The starting design is an 83-residue helical minibinder that lays its first and third helices against the target, the peptidoglycan-associated lipoprotein from Kangiellaceae. Every structure here is a prediction, and every change in binding is a computed judgement of a modelled interface, with nothing measured.

Target sequence: MKRSVQLLLALTAALTLAACSTTKPEEEQVDTSAQDAAAQAEAEALARQRAAEEAERQRIAALLENNVVYFDFDDDSIRSEYVELLEAHAKYIQSSGKSVVLEGHADERGTPEYNLALGERRAKSVAQLMRTYGVSDSSIEVISFGEEAPANPAHNEEAWQENRRVEIKYQ

Starting design: DEEEEKRRKEMIEIYRRAFERLLKYAEKRAKNPEKFEKFRKKLEKLFEEFVKKIKKGNPEGDEEAKKLFKEAVRMFFEFLKEN

This is the structural model for those sequences.
């Protein structure tokens, strides 16, 4: 039994309990009860804040592990699902002081020179979005491989989708 | 004709920039200057041959030029791997 509870029990006579219960015990019970509720609410709020901060850190870390942006056929537009990914990379580039190479690719359909230009446009689209988030031009380098560096060399739609991409390479 | 010559010049310039970017990327990461110089000379030779094939103005030349750029990309990745 805690010493404070033992003190209250030692005052089990009405006045001893009353002295603890009328002024000090009642104020202590009311103050302790109100203080305990407030302390519990503050602890729960802090725990929720820490959990939210940890969840956000894990979400950002997961975003940064993904370094490929995929494109539709003959398209150099950034699909909306990649905007959050690219914002995360852009902020990381700024905070870390690192630079990146954006490597543009196309699938094999079309002429090699068309695909070289398409890969460049894709990489430039990613670069431009990163610049809107504040990344310096000096932090970004663009290169296109056109159709010549496929992720998947097979001749089918699954492979072509994998090849229509920009890779983000940290230096 | 003049339009065809203009298109060929534009294609050559697209590839010139691509070759130059391969060289710039490799130069910034080269650990051995002698190995980089050998790589640079080979790529410059490949680009000279690329231009010759494109200037033939026929499908066979275009196909050979495609192979030369493909070889340049292969050599680029090999250089980086061995660097």
């Amino acid at each position: 039994m805690k010493r404070s509870v033992q003190l209250l029990l030692a005052l089990t006579a009405a006045l001893t309990l009353a002295a603890c219960s009328t002024t000090k015990p009642e104020e202590e019970q009311v103050d302790t009860s109100a203080q305990d509720a407030a302390a519990q609410a503050e602890a729960e709020a802090l725990a929720r804040q820490r959990a939210a901060e940890e969840a956000e850190r894990q979400r950002i870390a997961a975003l940064l592990e993904n370094n490929v942006v995929y494109f539709d056929f003959d398209d150099d537009s950034i699909r909306s699902e990649y905007v959050e990914l690219l914002e995360a990379h852009a902020k990381y580039i700024q905070s870390s002081g690192k630079s990146v190479v954006l490597e543009g690719h196309a699938d094999e359909r079309g002429t090699p020179e068309y695909n070289l230009a398409l890969g460049e446009r894709r990489a430039k689209s990613v670069a431009q979005l990163m610049r809107t988030y504040g990344v310096s031009d000096s932090s970004i380098e663009v290169i296109s491989f056109g159709e010549e560096a496929p992720a998947n060399p097979a001749h089918n739609e699954e492979a072509w989708q994998e090849n229509r991409r920009v890779e983000i390479k940290y230096q | 004709d003049e339009e065809e010559e203009k298109r060929r010049k534009e294609m050559i310039e697209i590839y010139r920039r691509a070759f130059e970017r391969l060289l710039k990327y490799a130069e910034k990461r080269a650990k051995n200057p002698e190995k980089f110089e050998k790589f640079r000379k080979k790529l410059e030779k490949l680009f000279e041959e690329f231009v010759k094939k494109i200037k033939k103005g026929n499908p066979e030349g275009d196909e050979e030029a495609k192979k030369l750029f493909k070889e340049a990309v292969r050599m680029f990745f090999e250089f980086l791997k061995e660097n």

Along each chain's own numbering, residues above 100 are the target's and lower ones are the binder's. On helix 1, M11, I14, Y15 and A18 rest against a target helix at E113 and L116. Further along, R21 pairs with E120, Y25 meets V101, K28 pairs with E141, and R29 hydrogen-bonds to Q171. L22 joins V73, F76 and F77 of helix 3 around the target's loop residue F145, while K66 lies against P112 and K70 against E148.

Each variant is built on the best design so far, which we call the reference.

## Variant 1

M11N/K70H/F77Y is expected to be a much weaker binder than the starting design. No reliable pose emerges, so we know only the old contacts: M11 with E113, K70 with E148, and F77 with F145 and A149. Making two greasy side chains more polar may contribute.

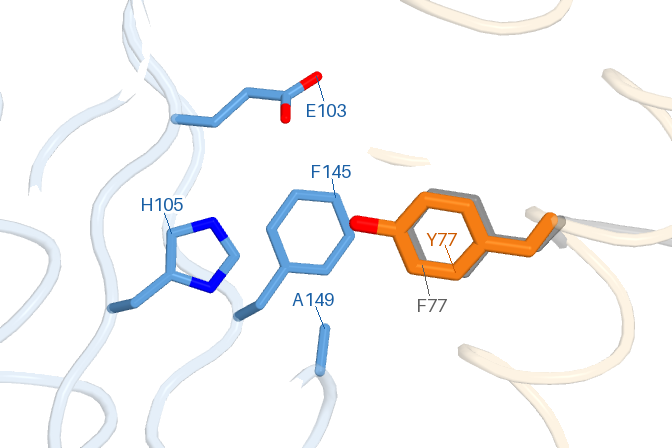
F77Y near target E103, H105, F145 and A149, with the old side chain gray, the new one orange and the target's residues blue. Here and below, any dashes link polar atoms that lie close in one sampled model; the discussion ignores those that don't recur across predictions.

## Variant 2

M11F/K66H/K70R is a far better predicted binder and becomes the reference. F11 lies against E113 as methionine did, offering a broader, stiffer surface. H66 keeps the contact with P112 and adds a hydrogen bond to E113, and R70 forms a salt bridge with E148 where lysine only packed. R29 loses its bond to Q171. The new polar contacts suit this acidic surface, but we cannot divide the credit among the replacements.

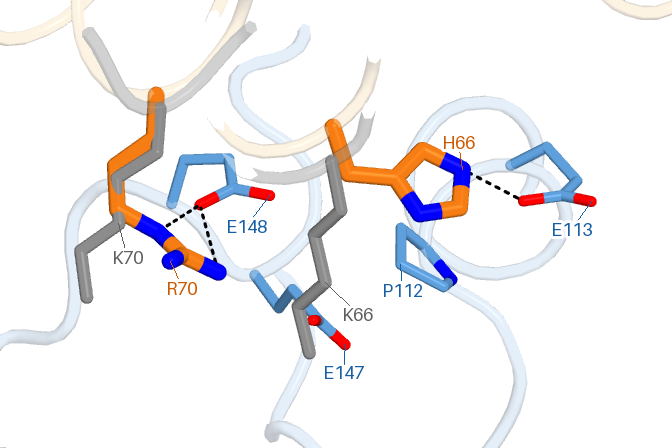
K66H and K70R with target P112, E113, E147 and E148.

## Variant 3

K24R/I54V/M75L is predicted to be very damaging. In the reference, K24 forms a salt bridge with E141, which R24 only grazes here. Positions 54 and 75 have no lasting target contact before or after. Such modest changes hardly explain so large a drop, though the binder's own packing might be disturbed.

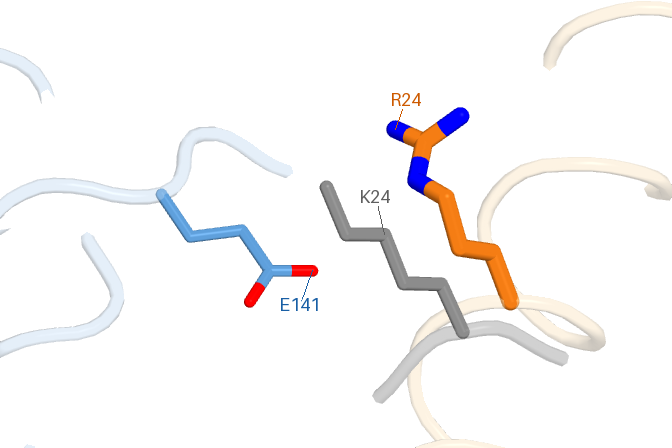
K24R beside target E141.

## Variant 4

With Y15N/R21M/F76A, we expect a much weaker binder. Y15 covered E113 and L116 and hydrogen-bonded to the E113 backbone, whereas asparagine scarcely reaches E113. M21 gives up the E120 salt bridge and merely brushes I143, and A76 no longer reaches F145. I14 and A18 also leave L116, so thinner hydrophobic coverage is a likely cause.

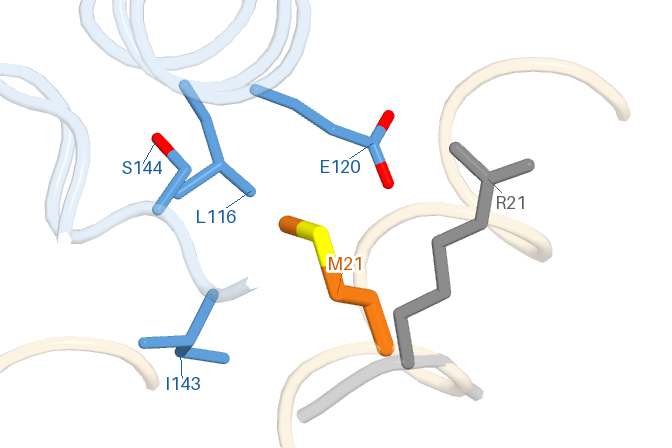
R21M near target L116, E120, I143 and S144, with the old binder laid onto the new pose.

## Variant 5

F11M/F76Y/F77H gives a far poorer predicted binder. M11 still meets E113, and Y76 and H77 still meet F145, but position 77 lets go of A149. Elsewhere, the Y15 and H66 hydrogen bonds to E113 disappear, as does the reference's R17 salt bridge with E120. More polar rings may suit the F145 patch less well, although the return to methionine could also matter.

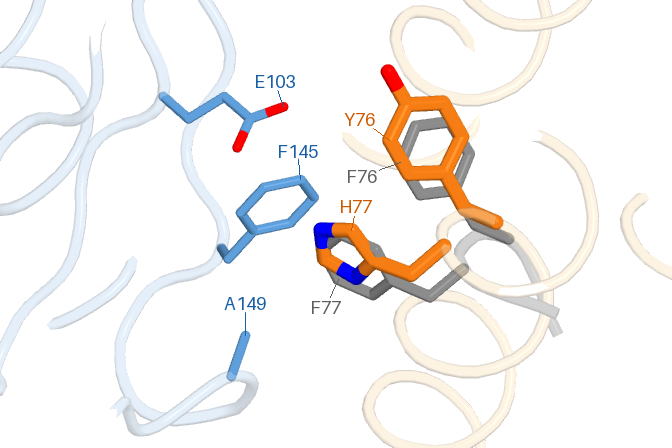
F77H and F76Y with target E103, F145 and A149.

## Variant 6

R7Y/H66I/R70H is expected to bind much more weakly. Y7 gains a hydrogen bond to E113, which arginine hardly touched, while I66 stays on P112 but cannot hydrogen-bond to E113 as histidine did. H70 exchanges the E148 salt bridge for a hydrogen bond. Removing two arginines from beside these glutamates plausibly costs more than the new bonds return.

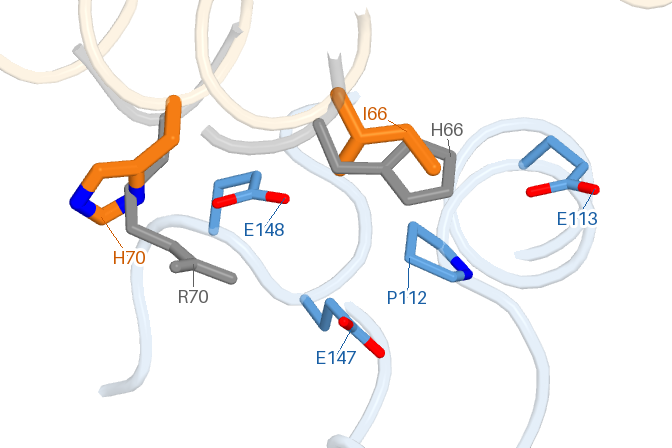
H66I and R70H with target P112, E113, E147 and E148.

## Variant 7

The prediction for Y15I/A18H/L22I/R70Q is severe damage, and the pose is too uncertain to read. Previously, Y15 and A18 sat on L116, L22 on I143 and F145, and R70 paired with E148. Histidine may crowd the alanine's space, isoleucine is less favorable in a helix than leucine, and glutamine lacks arginine's charge. Any of these could contribute.

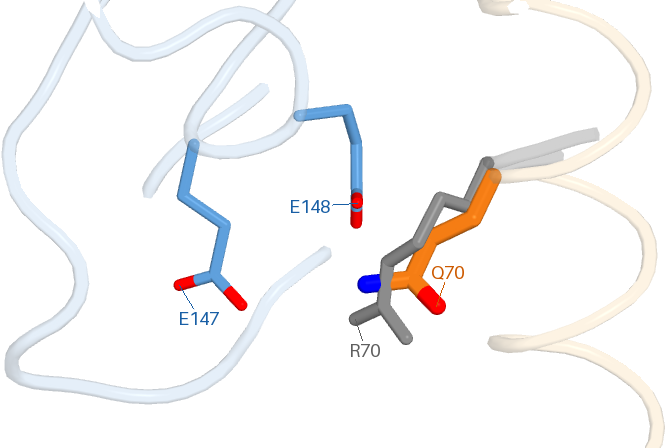
R70Q near target E147 and E148, with the variant laid onto the earlier design's pose.

## Variant 8

F11R/K24R/F77E is a much poorer predicted binder. R11 adds a salt bridge to its packing against E113, but R24 loses E141, and E77 leaves F145 and A149. R21 and L22 also come off I143, and R17 off E120. A new charge pair apparently cannot make up for these losses, and glutamate is an unlikely match for a nonpolar patch.

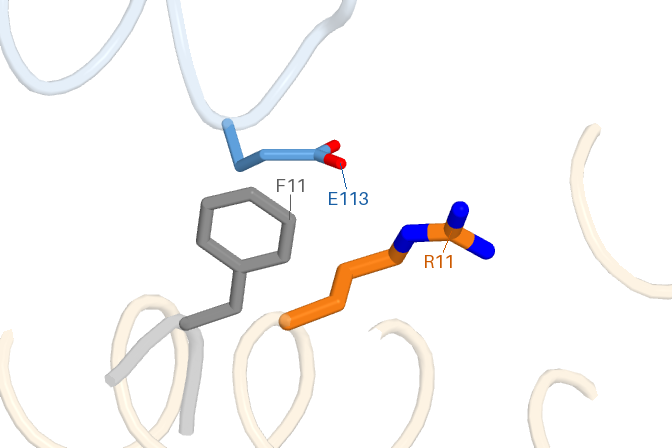
F11R beside target E113.

## Variant 9

R21H/K24R/K45E/E63R is expected to be a weaker binder. The pose shifts, and H21 trades arginine's E120 salt bridge for a seat against V101, I143 and F145, with a hydrogen bond to E103. R24 keeps the E141 salt bridge, while positions 45 and 63 stay clear of the target. R17 gains a bond to the V142 backbone, but Y15 leaves E113 and A18 leaves L116. The small ring may not repay those losses.

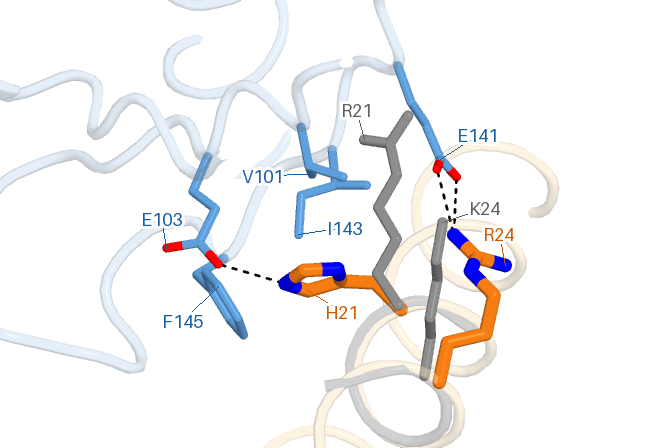
R21H and K24R with target V101, E103, E141, I143 and F145, the old binder laid onto the new pose.

## Variant 10

For F11M/R29S/V73A/F77D, the expected result is a far weaker binder. M11 still meets E113, and S29 drops only marginal contacts. A73 keeps F145 but loses E148. D77 abandons F145 and A149, pairing with K169 while sitting close to the like charge of E103. This again suggests that an acid is a poor substitute for the ring at position 77.

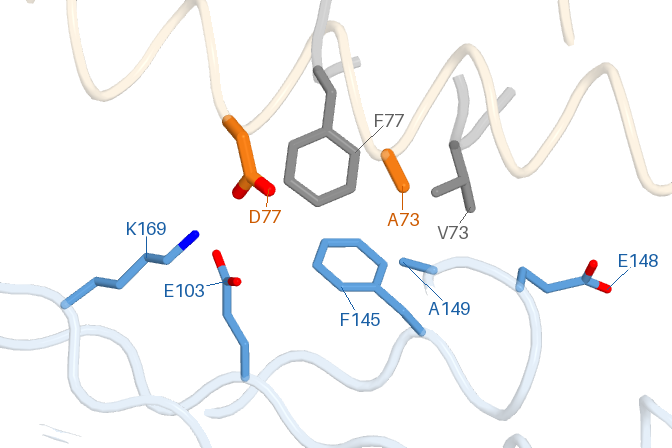
V73A and F77D with target E103, F145, E148, A149 and K169.

## Variant 11

Y15F/L22Q/K24R/F77Y is predicted to be damaging. In a shifted pose, F15 loses tyrosine's hold on E113 and L116, Q22 leaves I143 and F145, and R24 leaves E141. Y77 retains both F145 and A149, so the trouble seems more likely to lie along helix 1, where polar glutamine replaces a leucine that faced nonpolar partners.

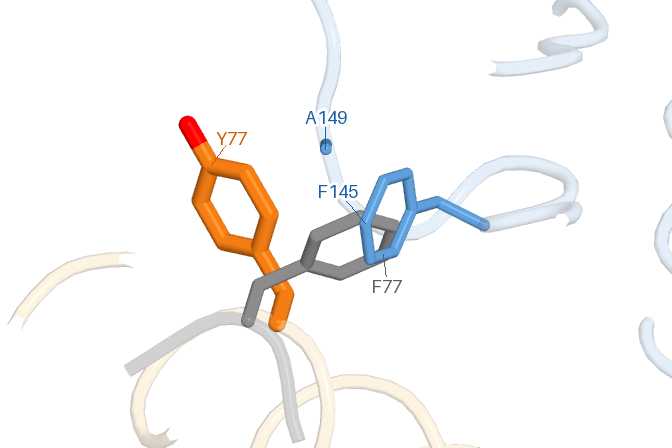
F77Y with target F145 and A149, the old binder laid onto the new pose.

## Variant 12

K6R/Y25K/M75L/F76Y makes a much poorer predicted binder, with no dependable pose. K6 and M75 had no steady partner on the target, whereas Y25 rested on V101 and F76 on F145. Putting a charge and a hydroxyl against those hydrophobic residues may be costly, but we have no new contacts to check.

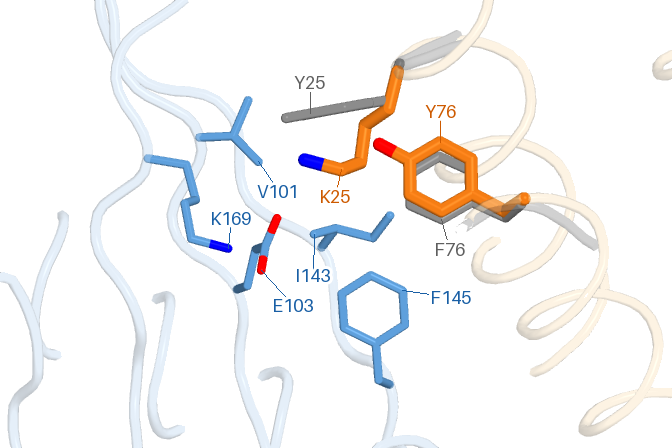
Y25K and F76Y near target V101, E103, I143, F145 and K169, with the variant laid onto the earlier design's pose.

## Variant 13

I14T/A18R/L22I/F76A is expected to weaken binding greatly, and its placement is also unresolved. I14 and A18 had covered L116, while L22 and F76 met F145. Threonine and alanine offer less hydrophobic surface than the residues they replace, and arginine at 18, like histidine earlier, may be too bulky.

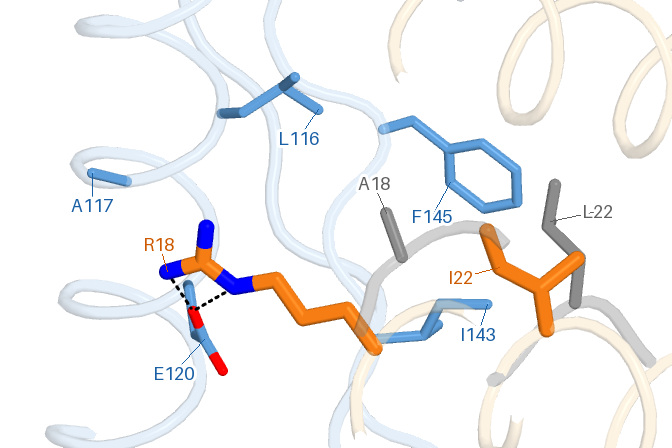
A18R and L22I near target L116, A117, E120, I143 and F145.

## Variant 14

K28R/K45E/R70K is predicted to be tolerated, with essentially no change, and the reference stays. R28 preserves lysine's salt bridge to E141, and position 45 remains out of contact. K70 still lies against E148 but loses the salt bridge. That bridge may therefore be dispensable, at least when a long, positive side chain remains.

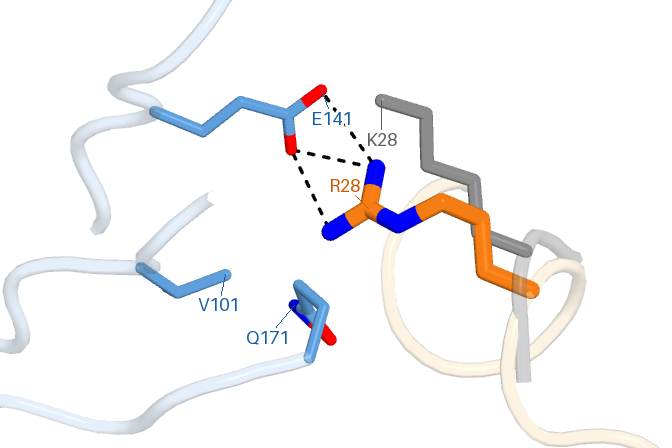
K28R with target V101, E141 and Q171.

## Variant 15

R17E/K24P/F76M yields a far weaker predicted binder. E17 loses the E120 salt bridge, P24 loses the one to E141, and M76 only skims F145. The pose moves, taking I14 off L116 and Y15 off E113. Charge reversal near a glutamate and a proline within a helix are both plausible causes.

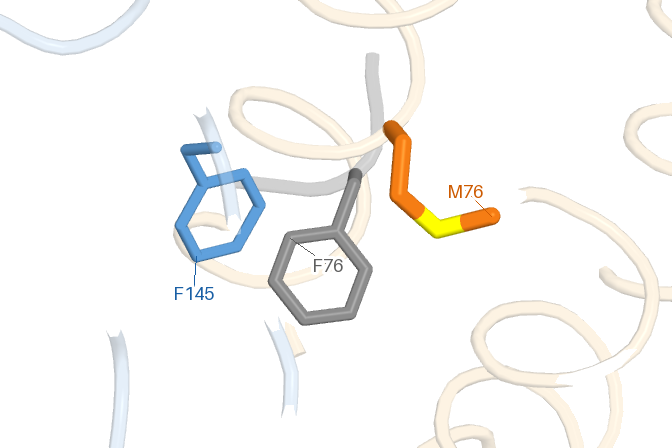
F76M beside target F145.

## Variant 16

E5K/R21Y/L22M/K24R is predicted to be advantageous and becomes the reference. The pose shifts, and Y21 gives up arginine's E120 salt bridge to lie across V101, E103, I143 and F145, hydrogen-bonding to E103. M22 keeps F145 but leaves I143, R24 keeps the E141 salt bridge, and position 5 remains off the interface. R17 and K28 gain backbone hydrogen bonds to V142 and Q171, respectively.

Y15 leaves E113 and A18 leaves L116, just as in variant 9, which also carried R24 but had histidine at 21. Tyrosine's larger ring may fill this mostly nonpolar site better, although other replacements differ too.

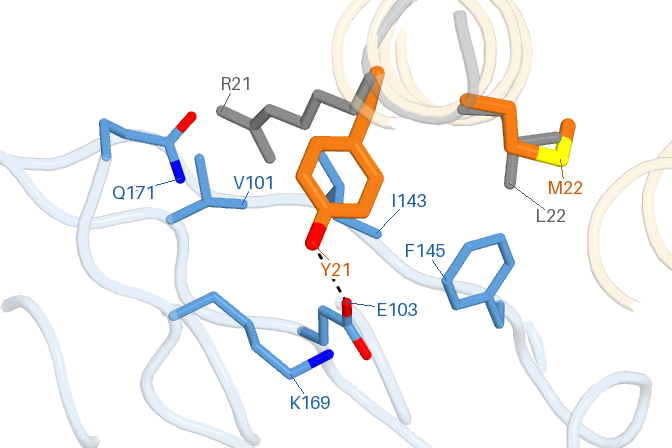
R21Y and L22M with target V101, E103, I143, F145, K169 and Q171, the old binder laid onto the new pose.

## The final design

Variant 16 is the best design overall, carrying E5K/M11F/R21Y/L22M/K24R/K66H/K70R relative to the start. It is a far better predicted binder than the starting design, and its interface is modelled with confidence.

Final sequence: DEEEKKRRKEFIEIYRRAFEYMLRYAEKRAKNPEKFEKFRKKLEKLFEEFVKKIKKGNPEGDEEAHKLFREAVRMFFEFLKEN

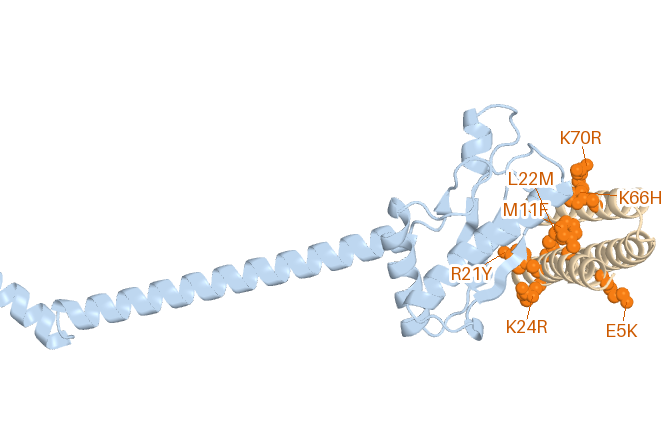
The whole final complex, with the target pale blue, the binder pale orange and the side chains that differ from the start as orange spheres.

## What this target wants

The predictions favor hydrophobic coverage of two areas. The target's L116 is covered by the binder's F11, I14, Y15 and F69. Its F145 is surrounded by Y21, M22, F69 and V73, with F77 on neighboring A149. Position 21 appears to suit a large ring that spans V101 and I143 while offering a hydrogen bond to E103.

Around these areas, the predictions favor positive or hydrogen-bonding side chains facing the target's glutamates: R17 at E120, R24 at E141, and H66 and R70 at E148. Lysine also seems acceptable at 24 and 70.

They disfavor acids at 17 and 77, proline at 24, bulk at 18, and smaller or more polar residues at the hydrophobic contacts. F76 also seems worth keeping, since every variant replacing it is a poorer predicted binder, though it is not among the final steady contacts. Because replacements always come in groups, each of these preferences remains an inference.